Biochemist: A tryptophan catches my eye at this site, lying in a loop between a proline and a phenylalanine. The target is an ester cyclase from Bacteroidota, or possibly one domain of it, and the binder is an 86-residue minibinder.

Target sequence: MTIEDNKKVAISLSEAIMAGKWEDVDKLIADDFTYTGDGRPPMNKQEYIGFMRNGLSVAFNDMDMEFLRVIGEGDIVAIEYTNKMTQVGPWFGVPATNRRVVASGQFMRQIKEGKVVAEWQTTNGAGLMMQLTAE

Starting binder: SLVKEAVEKFVELLSEKLNIDFVIKGIYYSPDGDDVELRVGEKGDDDLSNLIFFFFPTSDLEEVARNGTPDEYKFDYLEAISKHLQ

A model of the two together, with the target as the first chain:
Amino acid sequence: MTIEDNKKVAISLSEAIMAGKWEDVDKLIADDFTYTGDGRPPMNKQEYIGFMRNGLSVAFNDMDMEFLRVIGEGDIVAIEYTNKMTQVGPWFGVPATNRRVVASGQFMRQIKEGKVVAEWQTTNGAGLMMQLTAE
Amino acid sequence: SLVKEAVEKFVELLSEKLNIDFVIKGIYYSPDGDDVELRVGEKGDDDLSNLIFFFFPTSDLEEVARNGTPDEYKFDYLEAISKHLQ
Repeated sequence: MTIEDNKKVAISLSEAIMAGKWEDVDKLIADDFTYTGDGRPPMNKQEYIGFMRNGLSVAFNDMDMEFLRVIGEGDIVAIEYTNKMTQVGPWFGVPATNRRVVASGQFMRQIKEGKVVAEWQTTNGAGLMMQLTAE
Repeated sequence: SLVKEAVEKFVELLSEKLNIDFVIKGIYYSPDGDDVELRVGEKGDDDLSNLIFFFFPTSDLEEVARNGTPDEYKFDYLEAISKHLQ
């Protein structure tokens, strides 16, 4: 697969998650997938899907992700993103604010045979919490 | 521990309000110990994609164990989960 094909796979996974298309998410992620990020326990494929479906989406809705930079080298795609979203549930002790906030971060996805086999995530968690706790 | 006691109370309340037999699937601390990740699933459900994830400050859970959960905190979680599961 080309670097451009790998970029398309990496972006498609994020788009499927944002759209709640969990059958598409399942097809895009390899069975031996691993997620590492933000000091959290590593997650396998099923745990990752659970987190996206039943963790993030409980606290936030109306997500509008923007891919600011998409860079490929070998089988790795690195993405810098923003995700505009509304806080509709509690998050790390902060009650729902019903405000629009902007999450930001960077992740790398490793692509093999048209599937994501790994993700490494770094989120600007401090920036998000500052917005949630403003005022 | 205070954290384990608090998350057990939370899961019991969640189970009662939603009429679903939830169980704790995992309790994980952040590296600095300041936050807790709680994973919850239905009893007997081995499909990890159905896990529900909660994130709490450790100090909030310790306060719950000692003094109980504030009503606003409990209400926000139950309402958010109820809407999500619909």

Structural biologist: That tryptophan is the target's W91. The site also includes a loop around R40 and a helical stretch from Q46 to V58. All structures and outcomes here are model predictions, and none has been tested experimentally.

Biochemist: The starting design is our first running best. What do F53L, D76L, Y77F and H84N together do to binding?

Structural biologist: Predicted binding becomes much weaker. Binder F53, on the third strand, normally rests against target M43, G50 and F51. On the third helix, D76 and Y77 touch target P90, while H84 hydrogen-bonds to target N54 and the R53 backbone. The variant has no reliable pose, so I cannot say which change matters.

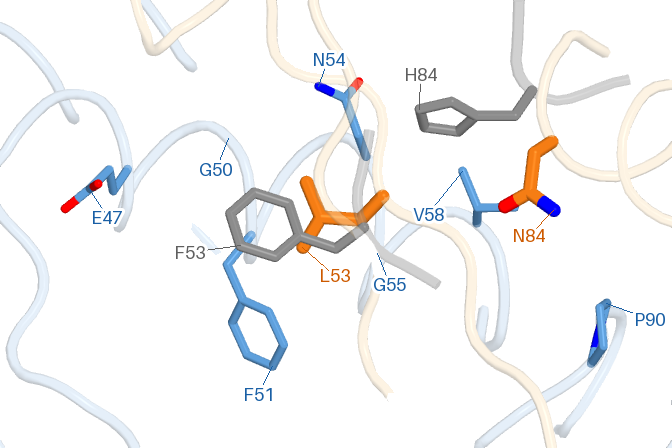
F53L and H84N near target G50, F51, N54 and V58, with old side chains gray, new ones orange and target residues blue. These views use one predicted model apiece and draw its polar contacts as dashes; the text follows the consensus of the predictions, so the two can differ.

Biochemist: Is the S49A, L51M, I52L, P57S variant worth making for tighter binding?

Structural biologist: Probably not; predicted binding looks about unchanged. In the binder's loop, A49 gives up serine's side-chain hydrogen bonds but still sits against target Q46 and I49, and M51 reaches target E47. L52 keeps the contact with target N54, while S57 only grazes target F92 and G93. Gains and losses may cancel.

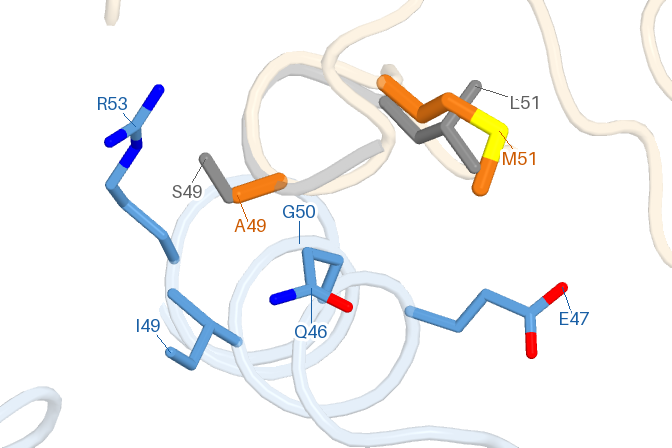
S49A and L51M beside target Q46, E47, I49 and R53.

Biochemist: True or false: the E37T, L48H, I52V, F53L variant binds about as well as the running best.

Structural biologist: False; it is predicted to bind far worse, with no dependable pose. Threonine cannot replace binder E37's salt bridge to target R40. The other edits alter side chains lying against the target's helical stretch, including the F53 ring again.

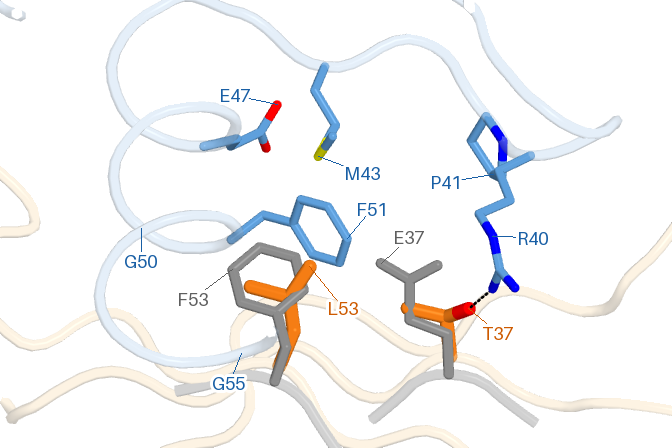
F53L and E37T with target R40, M43, G50 and F51.

Biochemist: How does F55A with A80L rank against the running best?

Structural biologist: Far below it in predicted binding. Binder F55, on the third strand, nestles among target R40, F51, W91 and F92, whereas alanine reaches only F92. L80, on the third helix, gains contact with target V58 and G89. Removing the ring probably leaves a hollow, though the leucine may also crowd its surroundings.

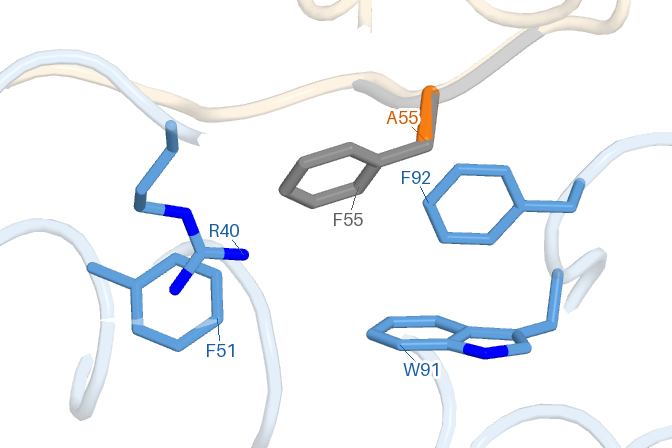
F55A among target R40, F51, W91 and F92.

Biochemist: Is R39Y with D76M harmful or helpful?

Structural biologist: Very harmful, the prediction says. Binder R39, on the second strand, forms a salt bridge with target E47, despite lying near the positive target R40. Tyrosine loses that pairing and meets target N54 and G55 in a shifted pose. M76 leaves target P90, and binder S49 loses its hydrogen bonds to target R53. The salt bridge may help hold the binder in register.

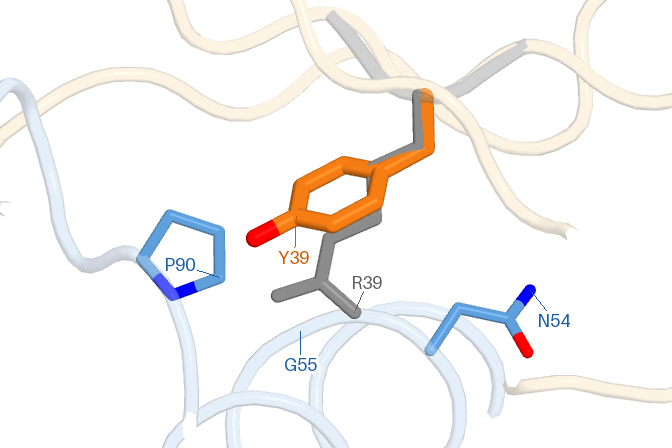
R39Y near target N54 and G55, with the old binder laid onto the new pose.

Biochemist: What follows from F22Y, D35N, F75Y and L85F?

Structural biologist: Predicted binding becomes stronger, and this variant is now the running best. F85, near the binder's end, reaches target N54, which leucine did not. N35 stays against target F92 without aspartate's charge, plausibly suiting that nonpolar neighbor. Binder Y77 gains a hydrogen bond to the target's G93 backbone, while S49 loses one to N54. Y22 and Y75 make no lasting target contact, and no single edit can take the credit.

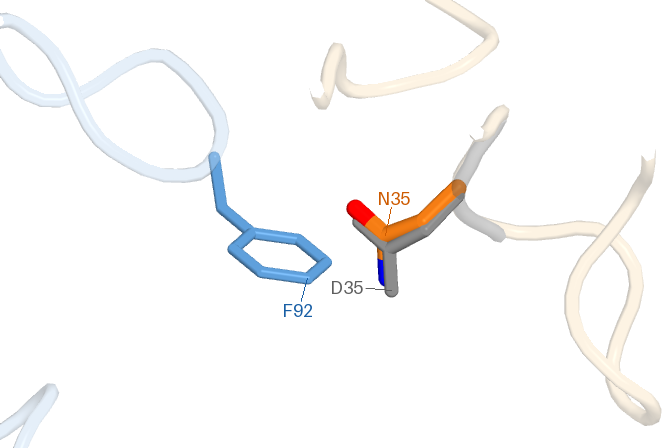
D35N beside target F92.

Biochemist: Would P31A, N35L, R39H and P57A be worth synthesizing together?

Structural biologist: No, that variant is expected to bind worse. A31 loses proline's contact with target G39, H39 loses the salt bridge to target E47, and A57 merely brushes target G93. L35 still meets target F92, but binder Y77's new hydrogen bond disappears. Several modest losses seem to add up.

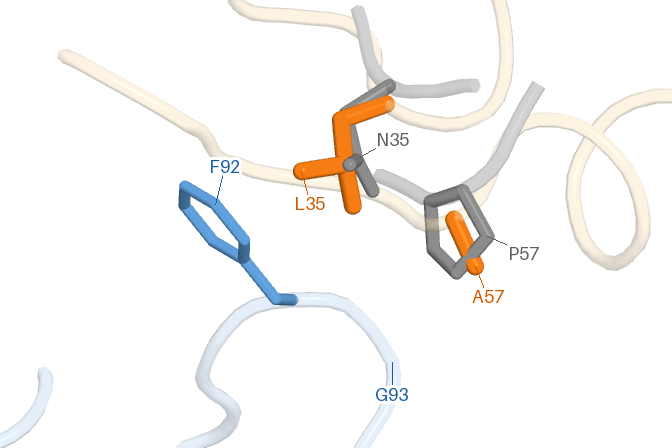
P57A and N35L next to target F92 and G93.

Biochemist: Suppose I claim that Y28L, L48M, F53D and F55Y leave binding about equal to the running best.

Structural biologist: The prediction says false; it is far worse. D53 keeps the backbone hydrogen bond to target N54 but loses the ring's packing, putting a charge near a largely nonpolar patch. L28 lets go of target P41. M48 preserves leucine's contacts, and Y55 keeps its aromatic neighbors but loses target R40. I suspect D53 most.

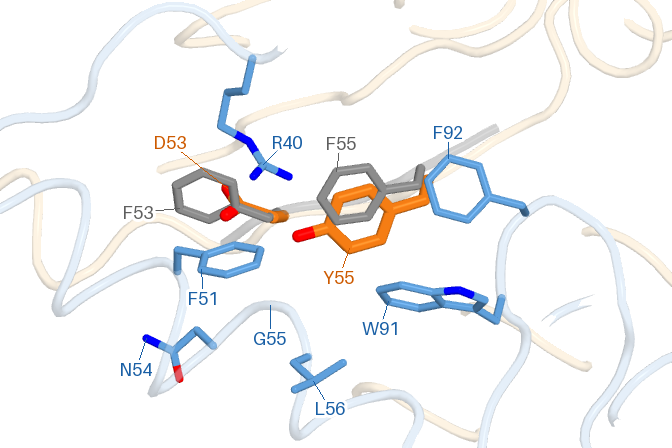
F55Y and F53D with target R40, F51, N54, W91 and F92.

Biochemist: Where does the L51M, F55Y, Y77F, H84Y variant rank?

Structural biologist: Far below the running best, as modelled. Y55 hydrogen-bonds to target R40 but leaves target F51. F77 loses its hold on target P90 and G93, and Y84 touches target V58 without histidine's hydrogen bonds. M51 reaches target E47 again, yet binder I81 and F85 lose their contacts, suggesting that the third helix sits less snugly.

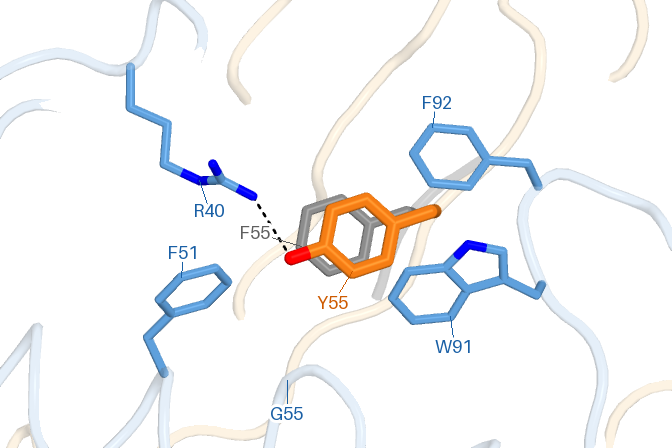
F55Y amid target R40, F51, W91 and F92.

Biochemist: Does Y28I with A80F help or harm?

Structural biologist: It apparently harms predicted binding a great deal. I28 still touches target P41, and F80 presses on target V58, V88, G89 and P90, which alanine hardly reached. However, binder I52, F53 and F55 each lose a contact. The added bulk may prop the third strand out of place.

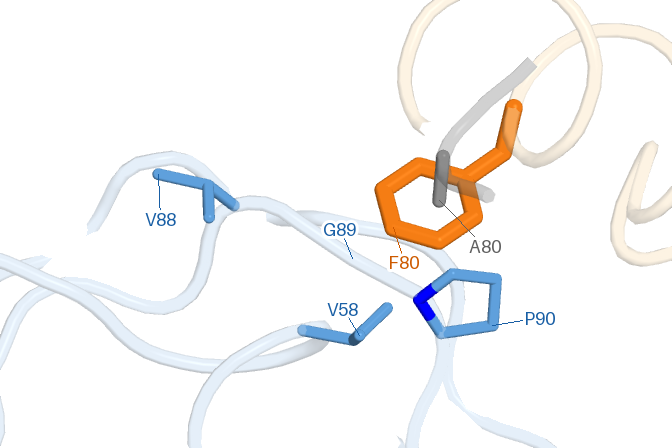
A80F against target V58, V88, G89 and P90.

Biochemist: What is the consequence of V7L, A65S, S82E and K83N?

Structural biologist: Essentially none; predicted binding is about unchanged. These positions lie on the binder's helices and make no steady target contact before or after, which fits the outcome.

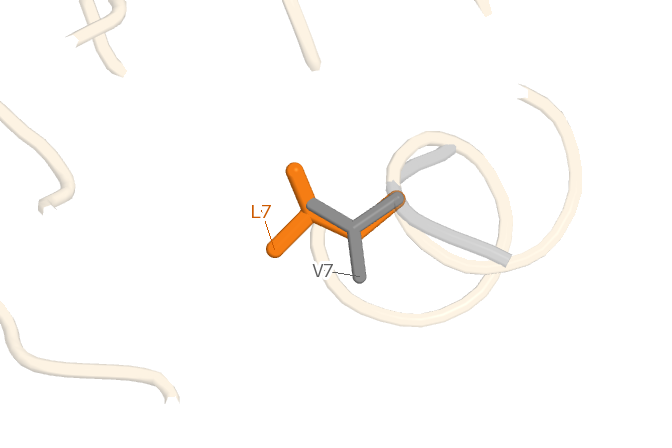
V7L, with no target residue close enough to draw.

Biochemist: If I want tighter binding, should I make F53T with F55Y?

Structural biologist: No, it is predicted to bind far worse. Small, polar T53 keeps target F51 but loses M43 and G50. Y55 hydrogen-bonds to target R40, while its backbone bond to target F92 goes, as does binder Y77's bond to G93. The added hydroxyl does not appear to compensate.

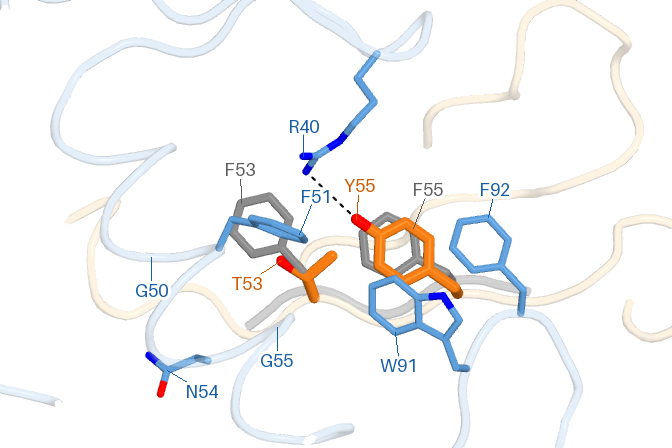
F55Y and F53T near target R40, G50, F51, W91 and F92.

Biochemist: True or false: K9I with K74H binds about as well as the running best.

Structural biologist: False; it is predicted to bind better and becomes the running best. Neither position, on the first and third helices, touches the target steadily. Instead, neighboring binder Y73 settles on target P90 and hydrogen-bonds to the backbones of target F92 and G93, while binder F55 and Y77 lose their bonds to those residues. The effect looks indirect, and the contacts do not reveal how either edit produces it.

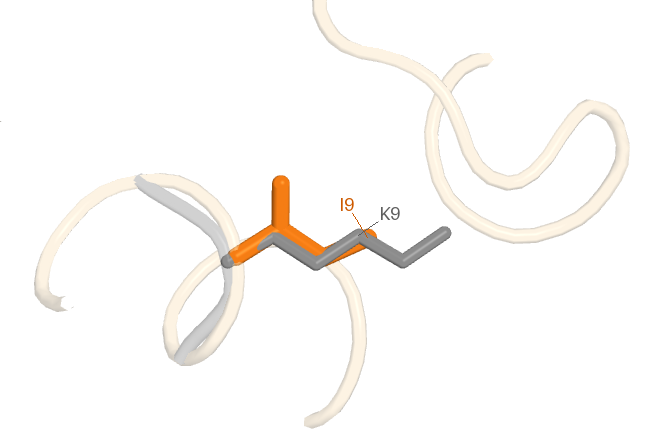
K9I, with no target residue near enough to be shown.

Biochemist: How would you rank R39I, F55W, Y73H and A80V together?

Structural biologist: Far below the running best in predicted binding, and no convincing pose emerges. Isoleucine cannot pair with target E47, and histidine is shorter than the tyrosine that reaches the target's P90 loop. W55 and V80 both add bulk. Any of these could contribute.

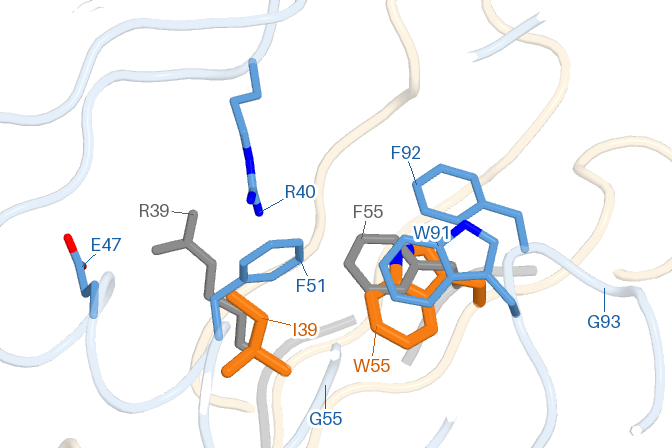
F55W and R39I with target R40, E47, F51, W91 and F92.

Biochemist: Are R39F, L48Q, N50K and I52Y harmful or helpful as a set?

Structural biologist: Strongly harmful, by prediction. Q48 adds hydrogen bonds to target N44 and E47, and Y52 stays on target N54. But F39 forfeits the salt bridge, and K50 replaces a hydrogen bond to target R53 with a positive charge that may be unwelcome there. Binder F53 and H84 also lose their hydrogen bonds to target N54.

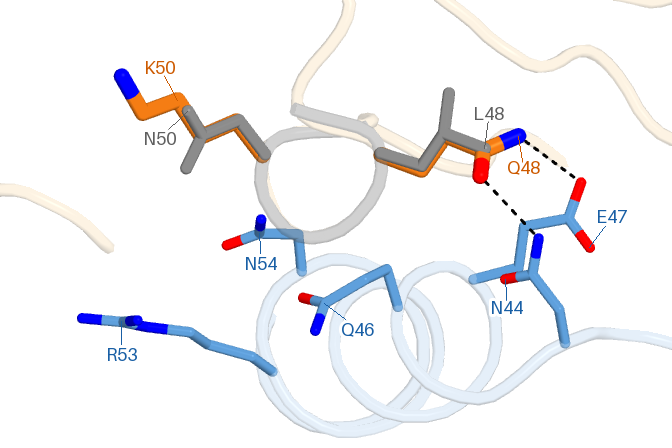
L48Q and N50K beside target N44, Q46, E47, R53 and N54.

Biochemist: What happens to binding with L51T and F53Y?

Structural biologist: Predicted binding stays about the same, so the running best stands. Y53 still lies on target G50 and F51 and keeps the backbone bond to N54. It loses target M43, but its hydroxyl finds the E47 backbone. T51 loses its own bond to target N54. Keeping a six-membered aromatic ring at 53 may be why the pair is tolerated.

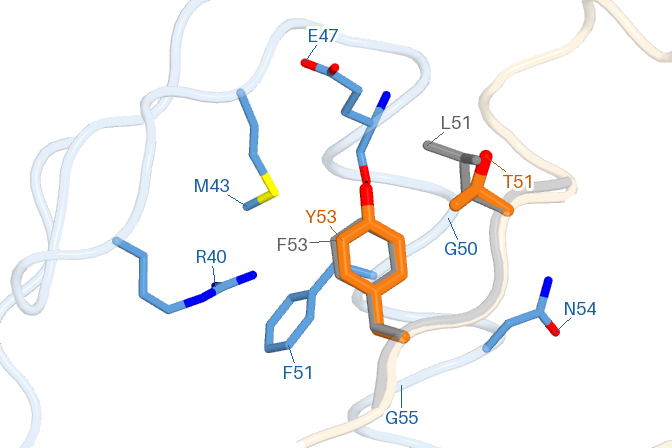
F53Y and L51T near target M43, E47, G50, F51 and N54.

Biochemist: Is the Y28P, L51S, F53Q, H84L variant worth making?

Structural biologist: No, its modelled binding is far worse. P28 loses target P41, Q53 retains only target F51, and L84 scarcely reaches target V58 and cannot make histidine's hydrogen bonds. S51 keeps its backbone bond to target N54, but binder R39's salt bridge is lost. The interface seems to loosen in several places.

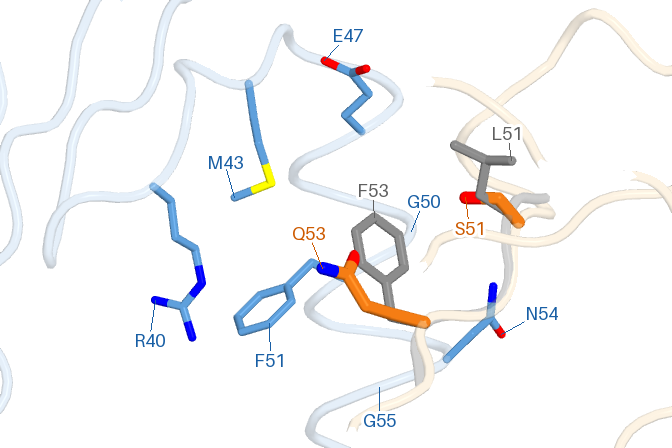
F53Q and L51S with target M43, G50, F51 and N54.

Biochemist: My claim is that P31Q, N35Y, I52H and F55I give binding equal to the running best. True?

Structural biologist: False; the prediction is far worse. Q31 adds a backbone hydrogen bond to target G39, and Y35 still meets target F92. However, H52 nearly loses target N54, and I55 touches only F92, just as alanine did. A branched aliphatic side chain seems a poor substitute for the flat ring.

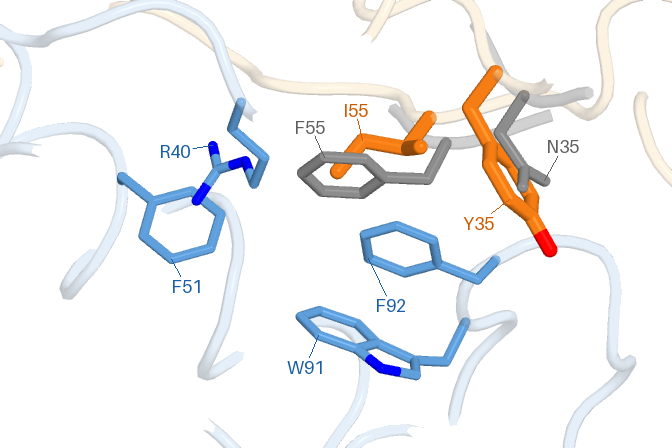
F55I and N35Y among target R40, F51, W91 and F92.

Biochemist: Where do L51H, I52S, F53W and Y77F place the variant?

Structural biologist: Below the running best in predicted binding. W53 keeps target F51 and the backbone bond to N54 but loses M43 and G50, so a larger ring apparently fits no better. H51 and S52 only skim target N54, while F77 stays on target P90. Binder Y28's contact and R39's salt bridge also disappear.

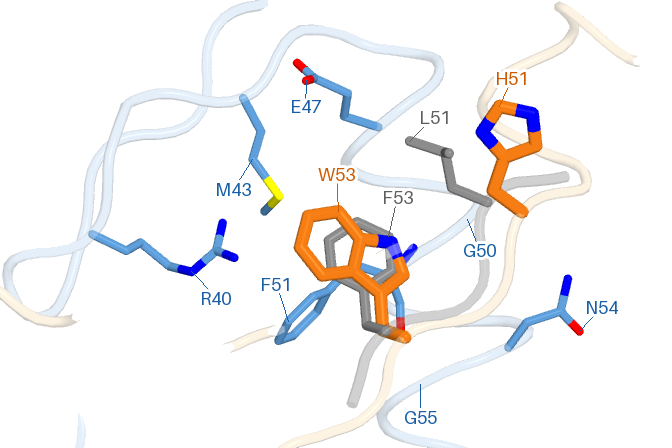
F53W and L51H beside target M43, G50, F51 and N54.

Biochemist: Which design is best overall?

Structural biologist: The one carrying F22Y, D35N, F75Y and L85F, followed by K9I and K74H. It is predicted to bind far better than the start, with a confidently modelled interface.

Final binder: SLVKEAVEIFVELLSEKLNIDYVIKGIYYSPDGDNVELRVGEKGDDDLSNLIFFFFPTSDLEEVARNGTPDEYHYDYLEAISKHFQ

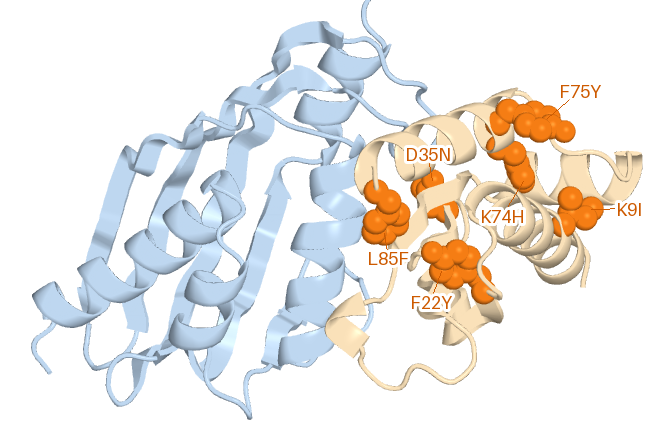
The whole final complex, with the target pale blue, the binder pale orange and side chains that differ from the start as orange spheres.

Biochemist: So what does this target want from a binder?

Structural biologist: The predictions favor two aromatic rings on the binder's third strand: phenylalanine at 55, among target R40, F51, W91 and F92, and phenylalanine or perhaps tyrosine at 53, over target G50 and F51. Beside them, they favor binder E37 and R39, paired with target R40 and E47. On the third helix, they favor Y73 and Y77 against the target's P90 loop, H84 hydrogen-bonded to target R53 and N54, and F85 against N54.

They argue against small, aliphatic or charged replacements for those two rings, any tested change at 55, losing the arginine at 39, and enlarging alanine 80. Because the edits always come in groups, these preferences are inferences. Extra contacts alone do not ensure better predicted binding, and both improvements leave the central side chains intact while changing residues around or away from them.